Interviewer: The target is a membrane-binding protein from Mucilaginibacter.

Target sequence: MALLLFSCTKQRSNLKIAMNNAGFSQSGDVVLYHNQPFNGIAYTLYPTGDTARRAEYVNGKQDGWLKWWYPNKQPDQVRWFADGKKQGVHRGWWPGGQQKFEYHFTDDELDGELKEWGANGRMYRFFHYKMGHEEGSEKMWWEDGKVRANYVIINGEKFGLFGQKLCVNGLRKRS

Starting minibinder: MSDKTPKLLIQFYSAETGKVDKTIIIDADLGEEDQEDLQDKLLVTAVVKAAKGKDYPRVDVEEIN

In silico complex, binder last:
């Protein structure tokens, strides 16, 4: 007798398989290993043997940590997933170690603060989201630190500076 | 003006020669705020499809115009 069981309980595995292994395939968004939903860790290496990417899977969906590293072994990204969806705080860094982004997610939707920095360490974007929609303070800066945008979203309406400041040659004026 | 519709260049390096063996170009969806996650998902799909029948120890993804 074959019994088909559907489980709500997550089944973690420490099985490590290189993501480029010929046993991998996909069915829609579900990653398969030898035609079964993958449970384990998929990894990718640089030619040096250092890890480039490591992702945890449960039932063929990302569940747990996704990590990327640069060739110099500095962190590139650290992300968290539950049942294939982004959850919590997701961070990325530039190769020099400066923070690149900080995103907040609930069920794949931006929810909370969104921060982005240039490689020079200057913040160029600081937005606020509520379940995928801008809500609250929204700020952007040019690379030289001058204000590019500074507005507030209140119940879907924008108040403040919306436009871009153009360079002298070939400029577009703010709208 | 090449700022909002980049393409992803995906290069597969031969373990034997260390040189590019296969190249795939994919149009990226720039409507997504989290472009790094989109690129990661496209990488997974490209690697799984392109590696069919051959292991590639190194795969690079670059944004190009």

Designer: Every structure and outcome here is computed, not measured in an experiment.

Interviewer: The first round gives the binder glutamate in place of Val48, which rests against target Phe24 and Ser25, and tryptophan in place of Tyr56, whose backbone hydrogen-bonds to target Asn20. What happens?

Designer: The variant is inferior by the score, with no reliable placement on the target. Burying a charge beside phenylalanine may be costly, though either change could be responsible.

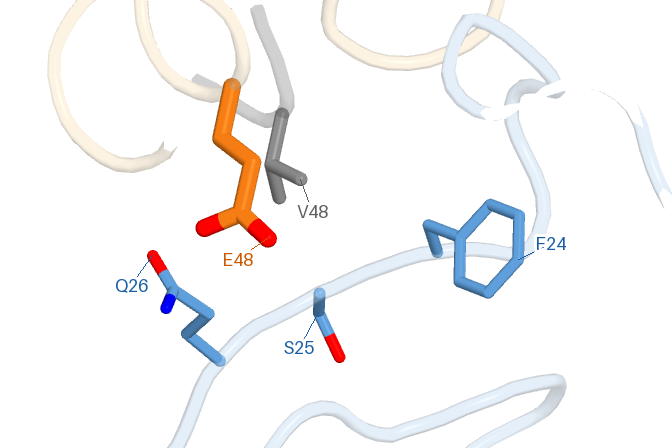
Glutamate in place of Val48, overlaid on the parent's pose near Phe24, Ser25 and Gln26, with the old side chain gray, the new orange and the target's residues blue. The close-ups each come from a single predicted structure, whose polar contacts are dashed; the text goes by what most predictions agree on, which may be fewer bonds.

Interviewer: What about leucine in place of Thr45, a second-helix residue hydrogen-bonded to target Gln26, and tyrosine in place of Ala51, which touches target Asn20?

Designer: That comes out behind in the prediction, its pose uncertain. Leucine cannot make threonine's hydrogen bond, and tyrosine may crowd the loop.

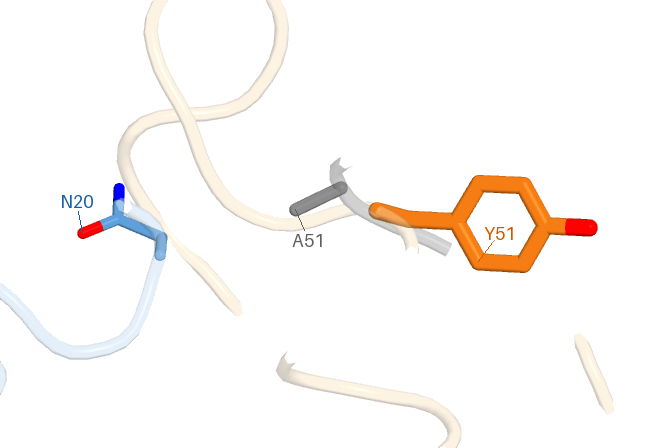
Tyrosine in place of Ala51, overlaid near target Asn20.

Interviewer: Next are phenylalanine in place of Asp40 and tyrosine in place of Leu43. Both originals contact target Trp68, and the aspartate forms a salt bridge with target Arg53.

Designer: They are predicted to impair binding, and no dependable complex emerges. Two rings may overfill this patch while leaving the arginine unpaired.

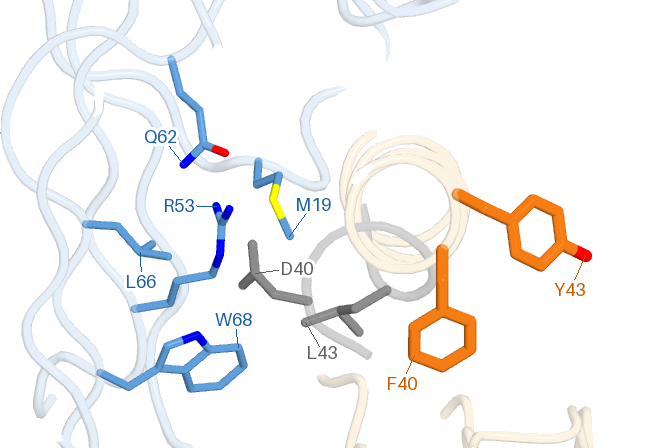
Phenylalanine in place of Asp40 and tyrosine in place of Leu43, overlaid near target Arg53 and Trp68.

Interviewer: And tryptophan in place of Lys41, which grazes target Phe81, with valine in place of Arg58, a strand residue against target Pro47?

Designer: By the score, this is inferior. Its position is unresolved, so contacts offer no explanation.

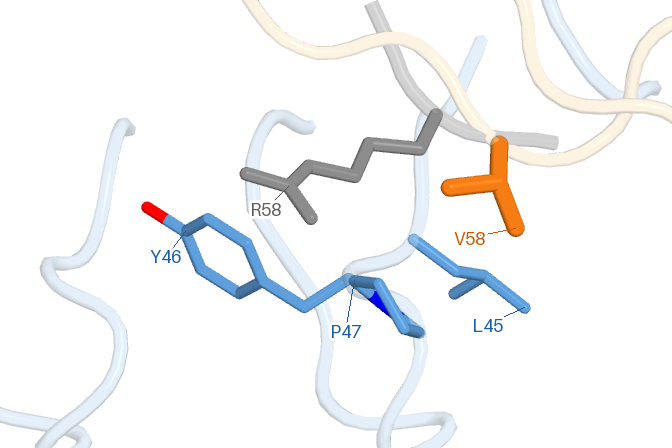
Valine in place of Arg58, near target Leu45, Tyr46 and Pro47.

Interviewer: Now take tyrosine in place of Thr45, the partner of target Gln26, and methionine in place of Gly53, which brushes target Ala22.

Designer: The pair comes out behind in the prediction, without a settled pose. Both replacements tried at 45 are larger than threonine, so room may be limited, but neither comes alone.

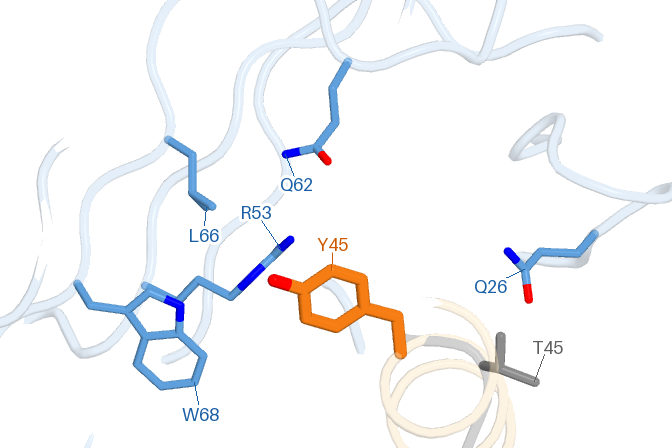
Tyrosine in place of Thr45, overlaid near target Gln26 and Arg53.

Interviewer: How about methionine in place of Glu33, which contacts target Leu110, Arg125 and Tyr129, and glutamate in place of Asp40, the partner of target Arg53 and Trp68?

Designer: Binding is predicted to be impaired, and the docking is unreliable. Methionine forfeits a salt bridge, while glutamate keeps its charge but may reach too far.

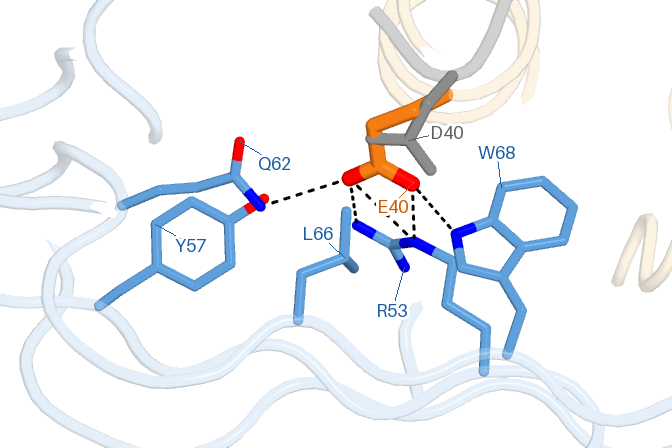
Glutamate in place of Asp40, near target Arg53, Gln62 and Trp68.

Interviewer: Then comes lysine in place of Glu16, a loop residue without steady target contact, and valine in place of Pro57, which lightly touches target Asn20 and Leu45.

Designer: This is superior by the score and becomes the parent. Lys16 makes no lasting contact, and Val57 only skims target Leu45 and Tyr46. Binder Met1 gains contact with target Cys167, while binder Glu36 loses its hydrogen bond to target Gln77. Valine may suit the strand better than proline, but the contacts explain little.

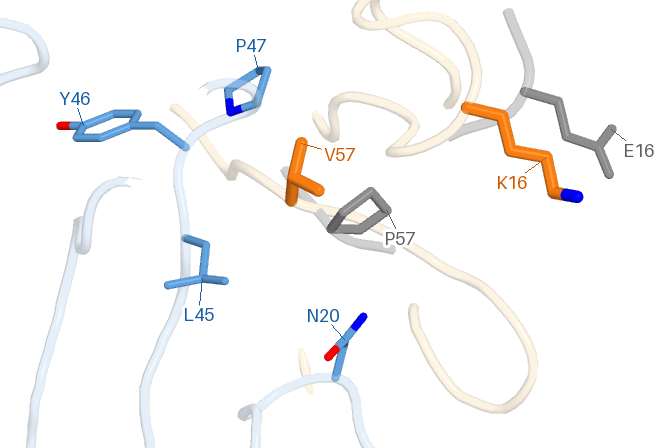
Valine in place of Pro57 and lysine in place of Glu16, with target Leu45 and Tyr46.

Interviewer: What of isoleucine in place of Glu32, which has no regular target partner, and threonine in place of Val48, against target Phe24 and Ser25?

Designer: The design comes out far behind in the prediction, with no trustworthy pose. Threonine has valine's shape, but its hydroxyl may fit poorly against an aromatic ring.

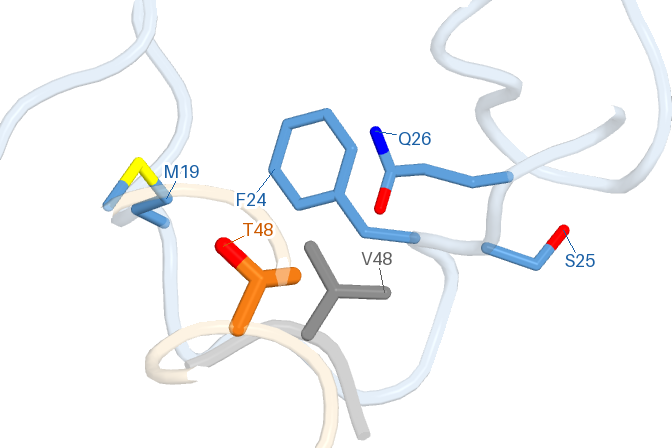
Threonine in place of Val48, overlaid near target Phe24 and Ser25.

Interviewer: Next is glutamate in place of Ala51, beside target Asn20, with threonine in place of Arg58, now against target Tyr46 and Pro47.

Designer: They are about level by the score, so the parent stays. Glu51 has no steady contact, while Thr58 keeps Tyr46. Binder Asp55 now meets target Asn20, and binder Glu36 regains target Gln77 but nears the like-charged target Asp76. Gains and losses may cancel.

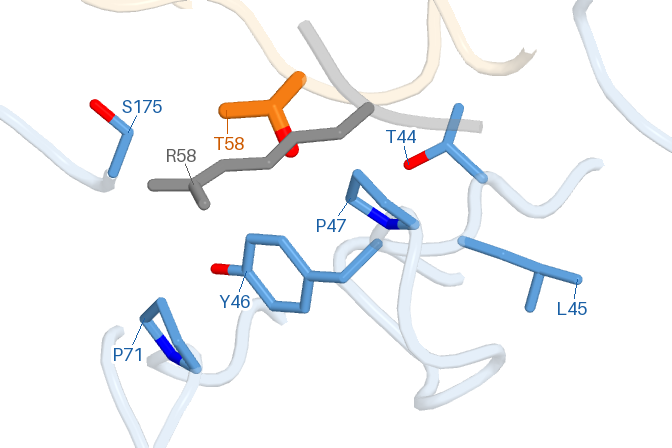
Threonine in place of Arg58, near target Tyr46 and Pro47.

Interviewer: Suppose we take glutamate in place of Val48, over target Phe24 and Ser25, and isoleucine in place of Ala51, by target Asn20?

Designer: That is predicted to impair binding severely, leaving the placement in doubt. Glutamate at 48 now appears in two setbacks, which suggests the site dislikes charge.

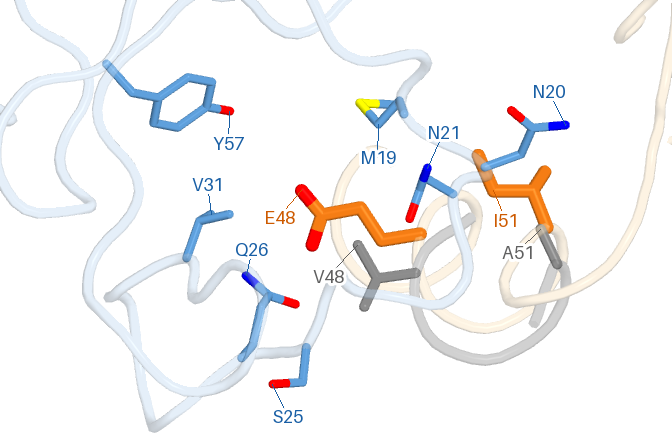
Glutamate in place of Val48 and isoleucine in place of Ala51, overlaid near target Asn20, Ser25 and Gln26.

Interviewer: And tyrosine in place of Lys52, just touching target Ala22 and Phe24, with lysine in place of Arg58, along target Tyr46 and Pro47?

Designer: The result is far inferior by the score, and the pose is indeterminate. Since 58 accepts threonine in another pairing, the bulky loop tyrosine may be the cause.

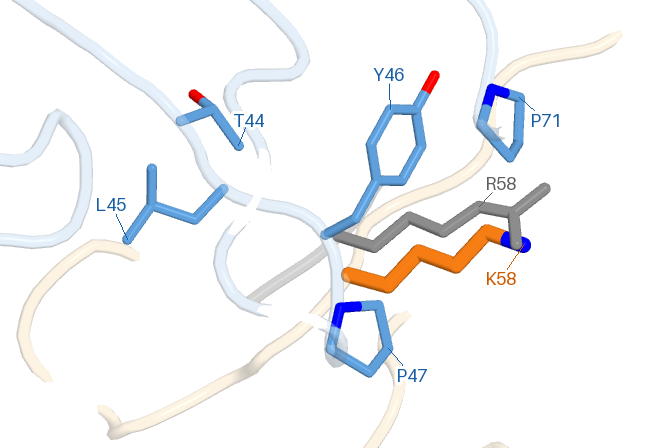
Lysine in place of Arg58, overlaid near target Tyr46 and Pro47.

Interviewer: In the first helix, we have tyrosine in place of both Glu33 and Asp34. The glutamate forms a salt bridge with target Arg125 and contacts Leu110 and Tyr129. The aspartate pairs with target Arg79 and Lys86 and lies against Tyr103 and Phe105.

Designer: This comes out far ahead in the prediction and is the new parent. The pose shifts. Tyr33 has no steady contact, but Tyr34 nestles against target Lys100, Phe101 and Tyr103, hydrogen-bonds to Lys100 and makes a backbone hydrogen bond with Arg79. Binder Asp37 takes over the Arg79 salt bridge, and binder Gln39 reaches target Trp68 and Gln77. Binder Glu36, Thr45 and Ala51 lose their links to target Lys100, Gln26 and Asn20, respectively. A ring plausibly suits this aromatic patch, though neither tyrosine can be credited alone.

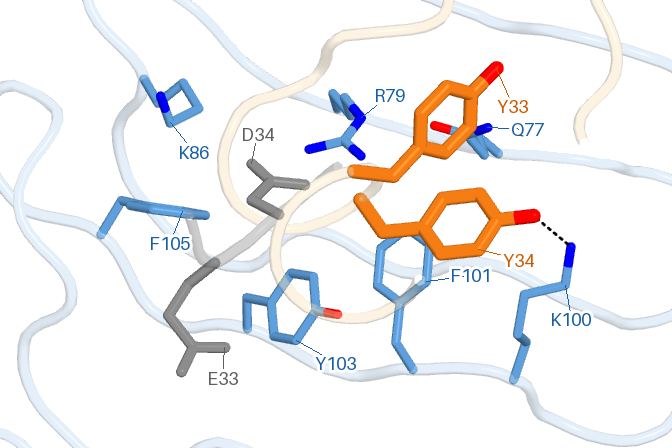
Tyrosine in place of Asp34 and Glu33, near target Arg79, Lys100, Phe101 and Tyr103.

Interviewer: What about isoleucine in place of Glu32, still without a target partner, and asparagine in place of Asp55, a loop residue hydrogen-bonded to target Asn20?

Designer: In the prediction, it comes out behind. Ile32 meets target Glu116, and binder Tyr33 reaches target Tyr103 and Leu110. Asn55 still touches Asn20 but loses the hydrogen bond, which may outweigh the added packing.

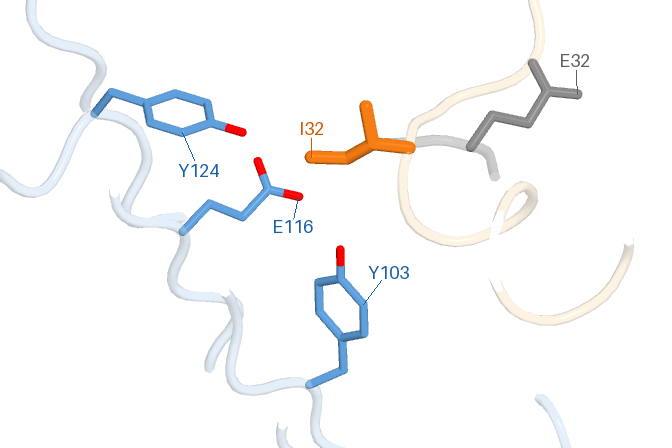
Isoleucine in place of Glu32, near target Tyr103, Glu116 and Tyr124.

Interviewer: This parent now gets isoleucine in place of the unpartnered Glu32 and threonine in place of Val48, which covers target Phe24, Ser25 and Gln26.

Designer: They are predicted to impair binding greatly, with no credible pose. The previous round keeps a pose with Ile32, so suspicion falls on threonine's polarity.

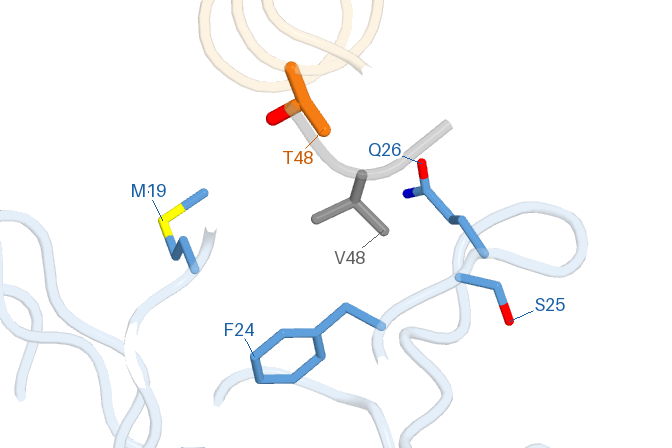
Threonine in place of Val48, overlaid near target Phe24, Ser25 and Gln26.

Interviewer: How about aspartate in place of Tyr34, set against target Lys100, Phe101 and Tyr103, and leucine in place of Val47, against target Met19?

Designer: By the score, that is far inferior, and the complex is poorly defined. Losing the ring probably matters, though leucine could also crowd Met19.

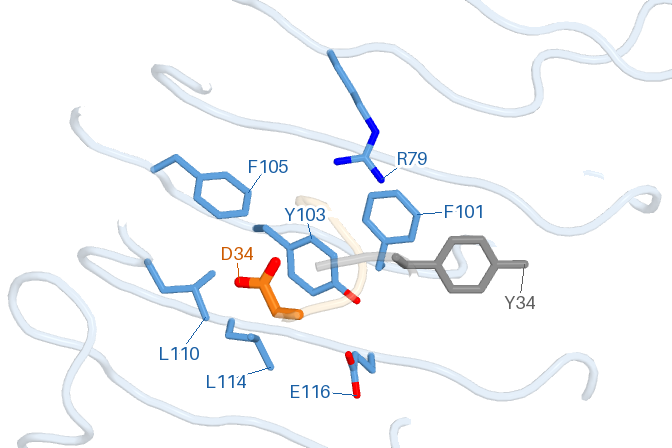
Aspartate in place of Tyr34, overlaid near target Arg79, Phe101 and Tyr103.

Interviewer: Then glutamate in place of Tyr33, which lacks steady target contact, and leucine in place of Glu36, which grazes target Lys86?

Designer: The variant comes out far behind in the prediction and cannot be placed reliably. Such sparse contacts don't explain the drop.

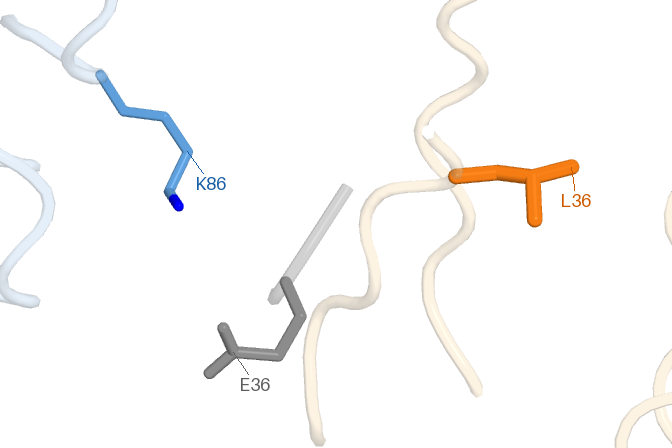
Leucine in place of Glu36, overlaid near target Lys86.

Interviewer: And leucine in place of Glu36, by target Lys86, with threonine in place of Val48, over target Phe24, Ser25 and Gln26?

Designer: A large impairment of binding is predicted, again without a clear pose. Both changes appear in other setbacks, so both remain suspect.

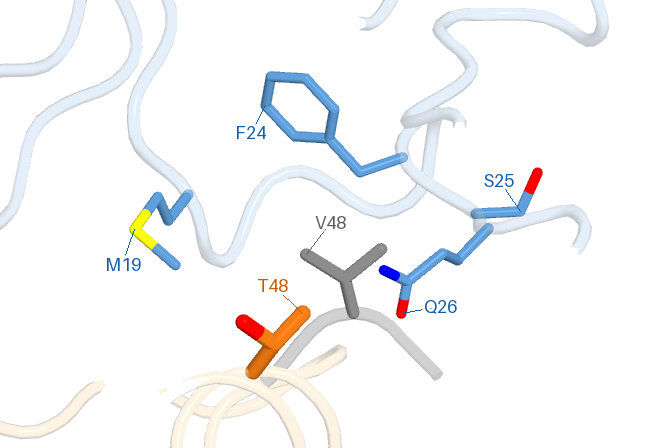
Threonine in place of Val48, overlaid near target Met19, Phe24 and Ser25.

Interviewer: Which design is best overall?

Designer: The parent carrying Lys16, Tyr33, Tyr34 and Val57. It is far superior to the start by the score, and its interface is predicted with confidence.

Final sequence: MSDKTPKLLIQFYSAKTGKVDKTIIIDADLGEYYQEDLQDKLLVTAVVKAAKGKDYVRVDVEEIN

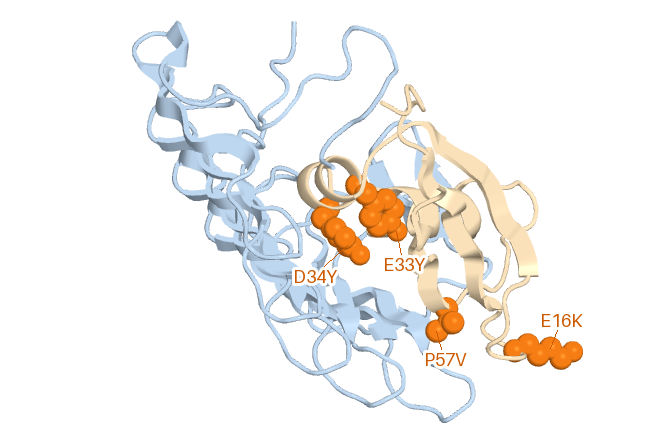
The final complex, with the target pale blue, the binder pale orange and the changed side chains as orange spheres.

Interviewer: What does this target want from a binder?

Designer: The predictions favor tyrosine at binder position 34, against target Lys100, Phe101 and Tyr103, kept together with Tyr33. They favor short acidic side chains at 37 and 40, paired with target Arg79 and Arg53. Binder Gln35 and Gln39 supply hydrogen bonds to target Glu116 and Gln77.

The second helix offers modest hydrophobic side chains: Leu43, Val44 and Val47 against target Met19, and Val48 against target Phe24. Beyond it, binder Asp55 bonds to target Asn20, Val57 makes a backbone hydrogen bond with target Thr44, and Arg58 reaches target Tyr46, Tyr70 and Asp76.

The predictions discourage polar or charged residues at 48, extra bulk at 40, 43 and 45, and leucine at 36. Since every change comes paired with another, these are inferences about each position.